# Design review: an antibody Fv against a VOC family protein

Target, a VOC family protein from Actinomycetota: MTQTATPNPVTWFEIHSADPDRTKAFYGSVFGWTFDDSMPGYSMIDLGDGAPIGGGIAHNDNQYPNDAVFLVQVPDVAAALAAVTEHGGSVVAEQQQTPIGLTFGYAANPDGSVFGVWCPPAE

Starting Fv, numbered sequentially along each chain: VH: EVQLVESGGGLVQPGGSLRLSCAASGFTSSSANYHWVRQAPGKGLEWVASIYTGIGNTYYADSVKGRFTISADTSKNTAYLQMNSLRAEDTAVYYCARIKFEVSRGMHVSLAYWGQGTLVTVSS VL: DIQMTQSPSSLSASVGDRVTITCRASQDIYNSLAWYQQKPGKAPKLLIYSADRLASGVPSRFSGSRSGTDFTLTISSLQPEDFATYYCQQTSIDYPLWTFGQGTKVEIK

Folding the sequences together gives this model.
């Protein structure tokens, strides 16, 4: 039997903030980031050509901590969240989807550290 | 190598029906999204319909909504466009296309893969 | 719907000229814009994605740029094989109803 699976990579990160405008100003000033604000409630980060990972800034809605989380890219978000539960983690937010088939969700490891999982739209 | 081949075009009278196929090769059937773009003779490109098979969403341009139905059979790597109540203005070359997805500067899609098209002529 | 207004509808230029084609989006789409080349009798071919990035195999004489909702395709030194029609397209992932500009036909003298 030949193993063909590779580890699921981290390909997205997300900053959750009670004050996204201040957060964008900070990262823009310190690291030169620029932001796509064309979508309500979510700013995508322009990290320049060839960046191996993408990122966004979201308002935390005063219900979640100010934090920064990585998102693991998976082929099936619902299946990944089920596997998290089977291995002692917990689901923070069940699978959600965008109009073009991008899916995502959030989980916590057994120590309570939050991370996300996501699947890009099919090509 | 990804390849898209359209078929099923032809001559049809106004009010008639026609079904187009887009056969895809060079990728797996487990996840596939298809897009139809048409071009009337001497005119520009017009997006017609999209299917996102993983989540089951379909989208249509206003000009075809209610008359055209996009579908896919993932086991055959094939998408279909069922065209009903055809009108003279539906005369066009119909292209099948698929996207490429990028993340480095936010999330971006583009129609990177195109078939060579199939002609539909709606005429009495 | 996001409307794409492309200009000019046609132009004529000599080999070696710098050619500029513009496209305006009806609302902010950031870099979510692609440019396509279509030669007579052929399917469109992707030239530029993400407003200013060259697709694989596209010659470096092609470039794209954005200023707000205005987008520009530039051919720095027109070649005989660049006779074609060029289209812009909005590609926002948040807005699945895609639209194209009406096209620009480039004729070489």
């Amino acid at each position: 039997m030949t193993q063909t699976a590779t580890p699921n990579p981290v390909t997205w990160f997300e900053i959750h903030s009670a004050d996204p405008d201040r957060t964008k100003a900070f990262y823009g000033s310190v690291f030169g980031w620029t932001f796509d604000d064309s979508m309500p409630g979510y700013s995508m980060i322009d990290l320049g050509d060839g960046a191996p990972i993408g990122g966004g800034i979201a308002h935390n809605d005063n219900q979640y901590p100010n934090d920064a989380v990585f998102l693991v890219q998976v082929p099936d978000v619902a299946a990944a969240l089920a596997a998290v539960t089977e291995h002692g983690g917990s689901v923070v937010a069940e699978q959600q989807q965008t109009p073009i088939g991008l899916t995502f969700g959030y989980a916590a490891n057994p120590d309570g550290s939050v991370f996300g999982v996501w699947c890009p739209p099919a090509e | 190598e990804v390849q898209l081949v359209e078929s099923g075009g032809g001559l049809v009278q106004p009010g008639g029906s026609l079904r187009l196929s887009c056969a895809a090769s060079g990728f797996t059937s487990s996840s596939a999204n298809y897009h139809w773009v048409r071009q009337a003779p001497g005119k520009g490109l017009e997006w017609v319909a999209s299917i996102y098979t993983g989540i089951g969403n379909t989208y249509y341009a206003d000009s075809v909504k209610g008359r055209f139905t996009i579908s896919a059979d993932t086991s055959k790597n094939t998408a279909y466009l069922q065209m009903n109540s055809l009108r003279a203005e539906d005369t066009a070359v119909y292209y099948c296309a698929r996207i490429k997805f990028e993340v480095s500067r936010g999330m971006h899609v583009s129609l990177a893969y195109w078939g060579q098209g199939t002609l539909v002529t709606v005429s009495s | 719907d996001i409307q794409m207004t492309q200009s000019p509808s046609s132009l004529s230029a000599s080999v070696g000229d710098r050619v500029t084609i513009t496209c305006r989006a009806s609302q902010d789409i950031y870099n979510s814009l692609a440019w396509y080349q279509q030669k007579p009798g052929k399917a469109p071919k992707l030239l530029i994605y993400s407003a200013d990035r060259l697709a694989s195999g596209v010659p470096s004489r092609f470039s794209g740029s954005r200023s707000g909702t205005d987008f520009t395709l530039t051919i720095s030194s027109l070649q005989p094989e660049d006779f074609a029609t060029y289209y812009c397209q909005q590609t926002s992932i948040d807005y699945p109803l895609w639209t194209f500009g009406q096209g620009t036909k480039v004729e070489i003298k």

All structures and binding effects described here are computed predictions, not measurements.

1. Heavy M107Y replaces a CDR-H3 methionine nestled against target W12, M44, L102 and W118. My read is a probable loss in predicted affinity. Tyrosine reaches the same residues, but heavy S104 loses its backbone hydrogen bond to target L47, and heavy R105 trades its salt bridge from target D46 to D49. The rigid ring may displace the loop where flexible methionine fits.

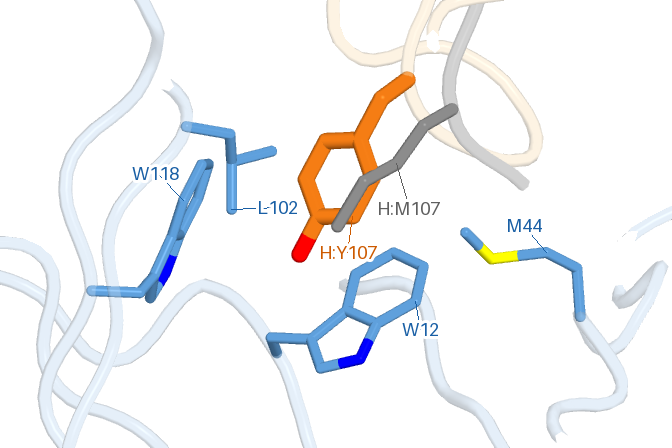
Heavy M107Y with target W12, M44, L102 and W118; in close-ups the old side chain is gray, the new one orange and the target blue. Here and below, any dashes link polar atoms that lie close in one sampled model; a bond that most other predictions lack is treated as absent in the text.

2. Heavy R98V removes a CDR-H3 arginine that lies against target E123 and hydrogen-bonds to its backbone. Summed up, the prediction is much worse. The complex cannot be modelled reliably, though valine plainly lacks arginine's reach and hydrogen-bond donors.

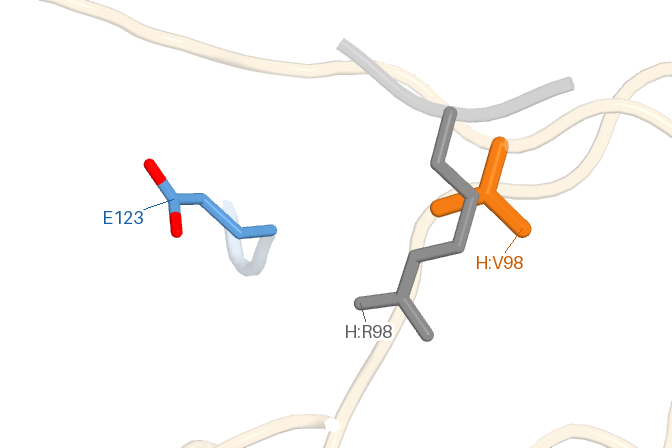
Heavy R98V with target E123.

3. Heavy S31Y + F101H changes a CDR-H1 serine grazing target A122 and a CDR-H3 phenylalanine that covers target W118, P120 and P121 and makes a backbone hydrogen bond to E123. After these mutations, predicted affinity is far lower. No trustworthy binding geometry emerges. Histidine may be too polar for that hydrophobic patch, but either mutation could be responsible.

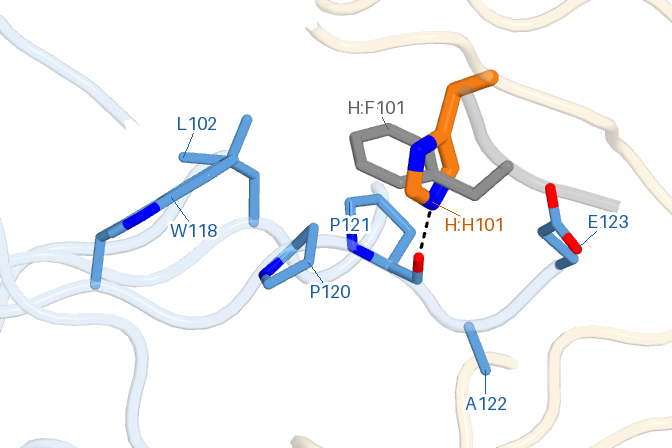
Heavy F101H with target L102, W118 and P120 through E123.

4. Light N31S + R53K alters a CDR-L1 asparagine brushing target D46 and a CDR-L2 arginine salt-bridged to target D49. The predicted change in binding is an increase, and this design becomes the running best. Light S31 forms a backbone hydrogen bond with target D37, while light K53 pairs with target D36 and D46. Light Y30 shifts onto target D37 and S38, and heavy F101 gains target L102. The pair may seat the light chain better on this acidic surface.

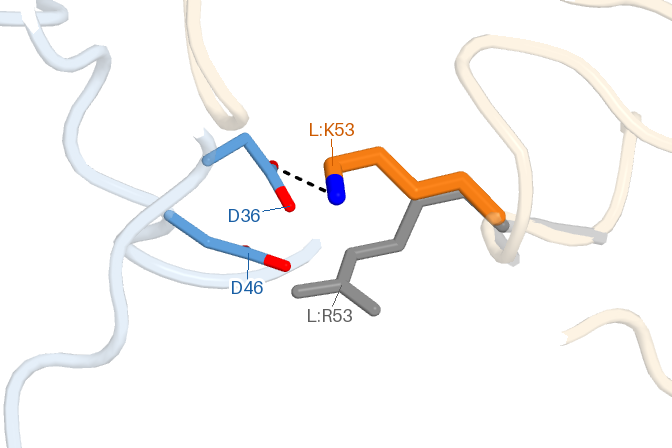
Light R53K with target D36 and D46, the old binder laid onto the new pose.

5. Heavy N57L + I99P replaces a CDR-H2 asparagine hydrogen-bonded to the backbone of target P99 and a CDR-H3 isoleucine resting on target E123. Against the running best, this design shows a large loss of predicted affinity. Its placement on the target is uncertain. Leucine's side chain cannot hydrogen-bond and proline could distort CDR-H3, so both are suspects.

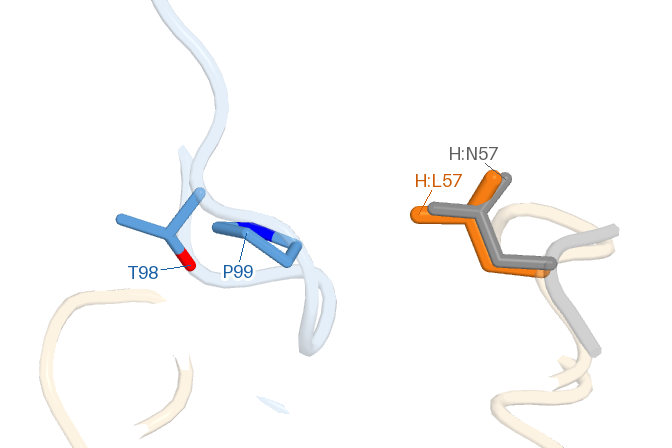
Heavy N57L with target T98 and P99, the variant laid onto the earlier design's pose.

6. Heavy I99L + light S31N changes the isoleucine against target E123 and reverts the serine whose backbone bonds to target D37. The design is classed as lowering predicted affinity. Leucine only skims target A122 and E123, and heavy N33 loosens against A122. The restored asparagine meets target S38 but lacks the D37 bond. Slippage at either site could explain the result.

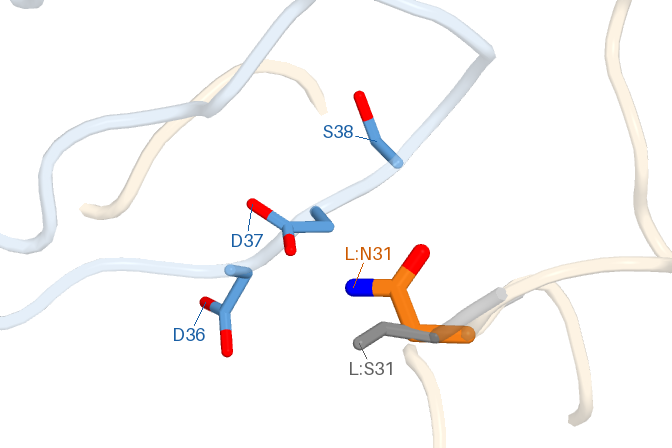
Light S31N with target D36, D37 and S38.

7. Heavy R105N + light D94W replaces a CDR-H3 arginine salt-bridged to target D46 and D49 and a CDR-L3 aspartate at the fringe of target M39, T98 and P99. I read this as a probable affinity gain in the model, and both mutations join the running best. Asparagine hydrogen-bonds to target D46 and the backbones of L47 and G48, while heavy S104 switches its backbone bonding to target G54. Tryptophan spreads across target M39, Y42, M44 and T98. Close polar pairing and added hydrophobic burial plausibly outweigh the lost salt bridges, though their shares are unknown.

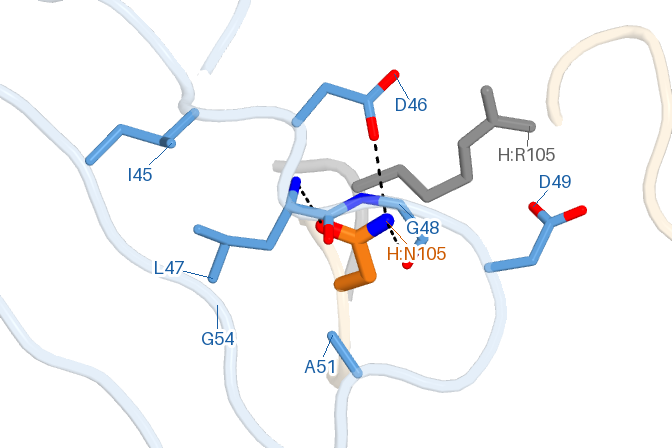
Heavy R105N with target I45 through D49, A51 and G54.

8. Heavy N33D puts a charge on a CDR-H1 position that rests on target A122 and hydrogen-bonds to the backbones of A122 and E123. In short, the prediction is far worse. Aspartate keeps only a faint contact with A122, and heavy R98 and I99 lose their hold on E123. Since the shape hardly changes, the likely causes are the missing amide donor and repulsion from the target's acidic end.

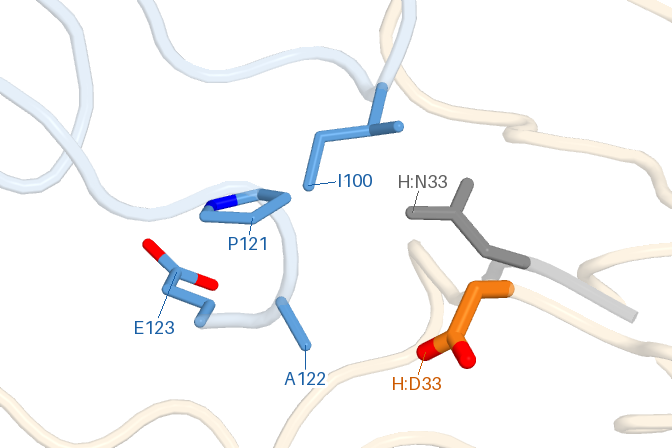
Heavy N33D with target I100, P121, A122 and E123.

9. Light Y30E replaces the CDR-L1 ring lying along target D36, D37 and S38. After this mutation, modelled affinity is lower. Glutamate still meets D36 and S38 but loses D37. It probably suffers from offering less surface and bringing negative charge to a run of aspartates.

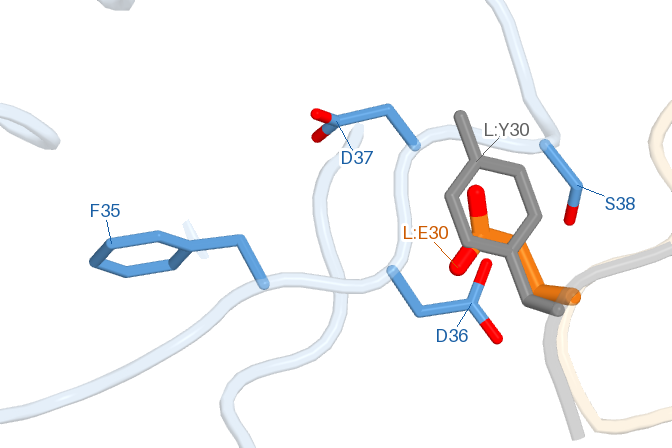
Light Y30E with target F35 through S38.

10. Heavy I99G + K100H changes two CDR-H3 neighbors, the isoleucine in close contact with target E123 and a lysine just within reach of it. The computed change in binding is a decrease. Histidine gains a hydrogen bond to E123, but glycine hardly meets that residue. The new bond may not repay the lost packing, lost positive charge and added flexibility.

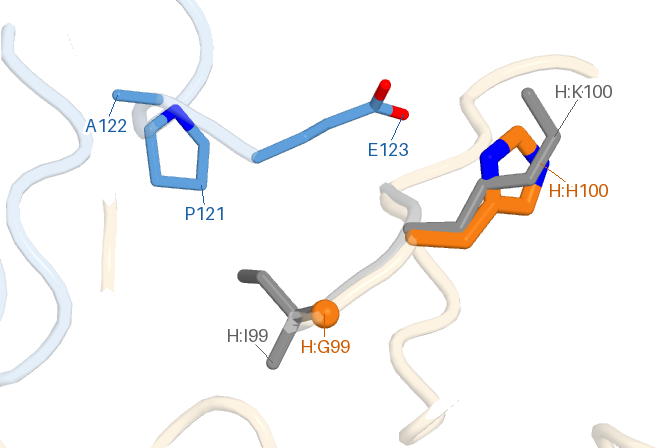
Heavy I99G + K100H with target P121, A122 and E123.

11. Heavy I55V trims a CDR-H2 side chain that sits against target Q97 and G101. Compared with the running best, this design gains predicted affinity, so it takes over. Valine keeps both partners, and the contacts do not explain the gain. A smaller branched residue may simply fit this turn more comfortably.

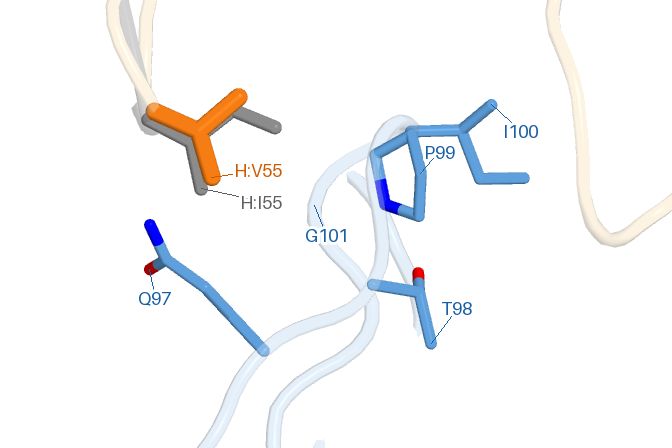
Heavy I55V with target Q97 through G101.

12. Heavy I99N + N105S replaces the isoleucine on target E123 and the asparagine bonded to target D46, L47 and G48. The model marks this design as affinity-lowering. Heavy N99 stays against E123 and adds a hydrogen bond to the backbone of target A122. Serine keeps the L47 and G48 backbone bonds but loses the D46 bond and the packing against target L47 and A51. Serine may be too short, although light W94 also loses target M44 and neither mutation is tested alone.

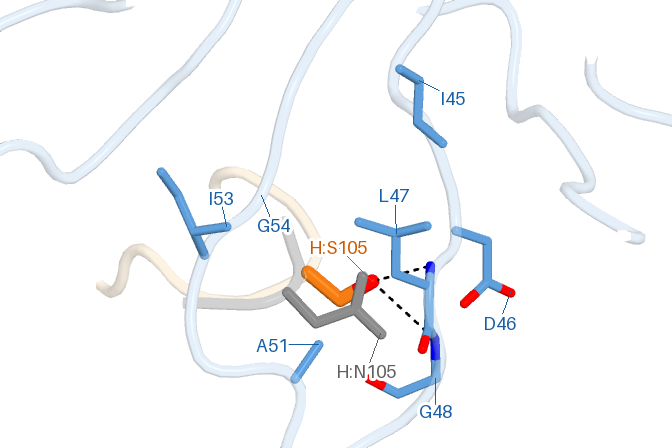
Heavy N105S with target I45 through G48, A51, I53 and G54.

13. Heavy N33E + Y59F changes the asparagine bonded to target A122 and E123 and a CDR-H2 tyrosine now only grazing target P99. My reading of the prediction is a large drop in affinity. Phenylalanine stays just as peripheral, while glutamate loses the hydrogen bonds and heavy R98 and I99 pull back from E123. The resemblance to heavy N33D points to the added acid as the likelier cause.

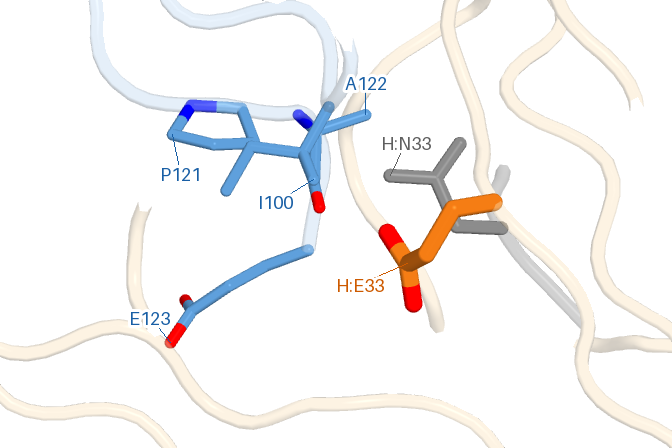
Heavy N33E with target I100, P121, A122 and E123.

14. Heavy G106D adds a side chain to a CDR-H3 glycine in slight contact with target W12, M44 and G54. In a word, predicted binding is worse. Aspartate gains no substantial contact, and neighboring heavy N105 loses its hydrogen bonds to target D46 and L47. A charge beside hydrophobic residues, or the loss of glycine's backbone freedom, probably unsettles the loop.

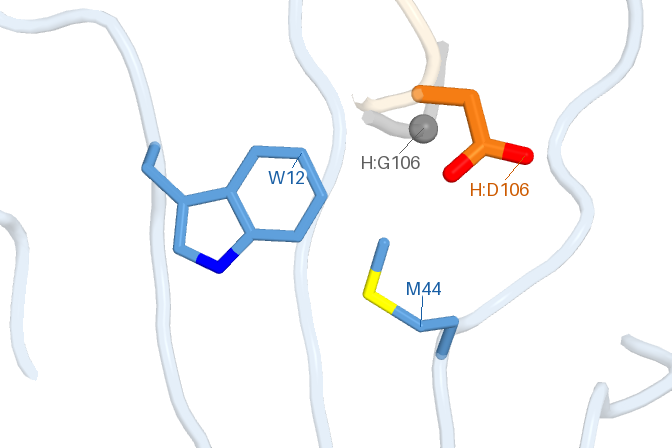
Heavy G106D with target W12 and M44.

15. Heavy R98W + light Y30S replaces the arginine bonded to target E123 and the tyrosine spanning target D36 through S38. With these mutations, expected affinity is much lower. Tryptophan still leans on E123 but makes no hydrogen bond, while serine bonds to D36 and gives up D37 and S38. Both positions have fared poorly when mutated alone, so both may contribute.

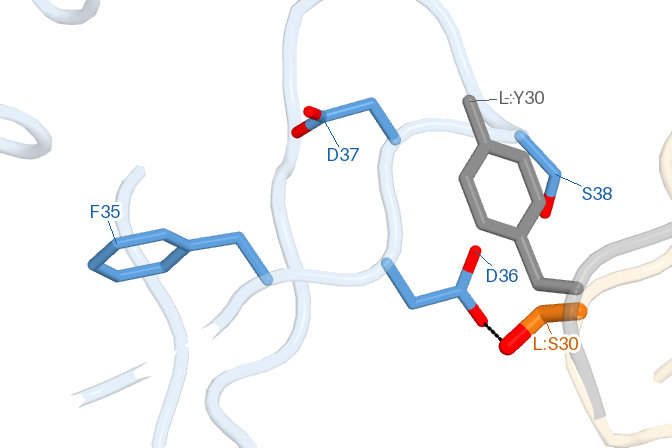
Light Y30S with target F35 through S38.

16. Heavy S104R enlarges the CDR-H3 serine whose backbone pairs with target G54. The predicted effect on binding is a decrease. The backbone bond disappears, and arginine merely brushes target A51, finding no acidic partner. Its bulk may hold the two backbones apart.

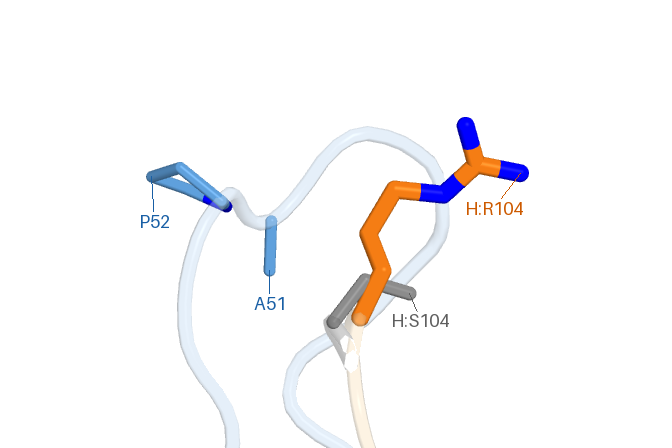
Heavy S104R with target A51 and P52.

The best design overall is design 11, carrying heavy I55V + R105N and light N31S + R53K + D94W. It is predicted to bind far better than the start, with a confidently modelled interface.

Final Fv: VH: EVQLVESGGGLVQPGGSLRLSCAASGFTSSSANYHWVRQAPGKGLEWVASIYTGVGNTYYADSVKGRFTISADTSKNTAYLQMNSLRAEDTAVYYCARIKFEVSNGMHVSLAYWGQGTLVTVSS VL: DIQMTQSPSSLSASVGDRVTITCRASQDIYSSLAWYQQKPGKAPKLLIYSADKLASGVPSRFSGSRSGTDFTLTISSLQPEDFATYYCQQTSIWYPLWTFGQGTKVEIK

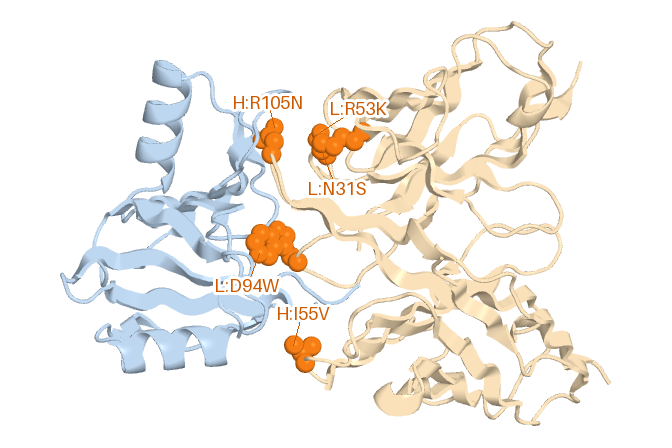
The whole final complex, with the target pale blue, the binder pale orange and side chains that differ from the start as orange spheres.

The predictions favor a binder that holds the target's end, A122 and E123, with hydrogen-bond donors: asparagine at heavy 33 and arginine at heavy 98. Every design that changes either fares far worse. Heavy I99 supports them, though its replacements are only tested alongside other mutations.

The target's hydrophobic surface around W12, L102 and W118 is covered by heavy F101, V103 and M107, with methionine favored over tyrosine at 107. The loop between them appears to need compact residues, heavy S104, N105 and G106, so that it can hydrogen-bond to target D46 through G48 and G54. At the target's Q97 to G101 turn, the predictions favor valine at heavy 55, alongside heavy Y52 against I100 and heavy N57 bonded to P99.

On the light chain, they favor aromatic rings: Y30 along target D36 through S38, and W94, introduced with heavy N105, over target M39, Y42, M44 and T98. Light S31 and K53 help as a pair, although neither is a prominent contact in the final model. The changes to avoid are acids at heavy 33, heavy 106 and light 30, and extra bulk at heavy 104 or 107.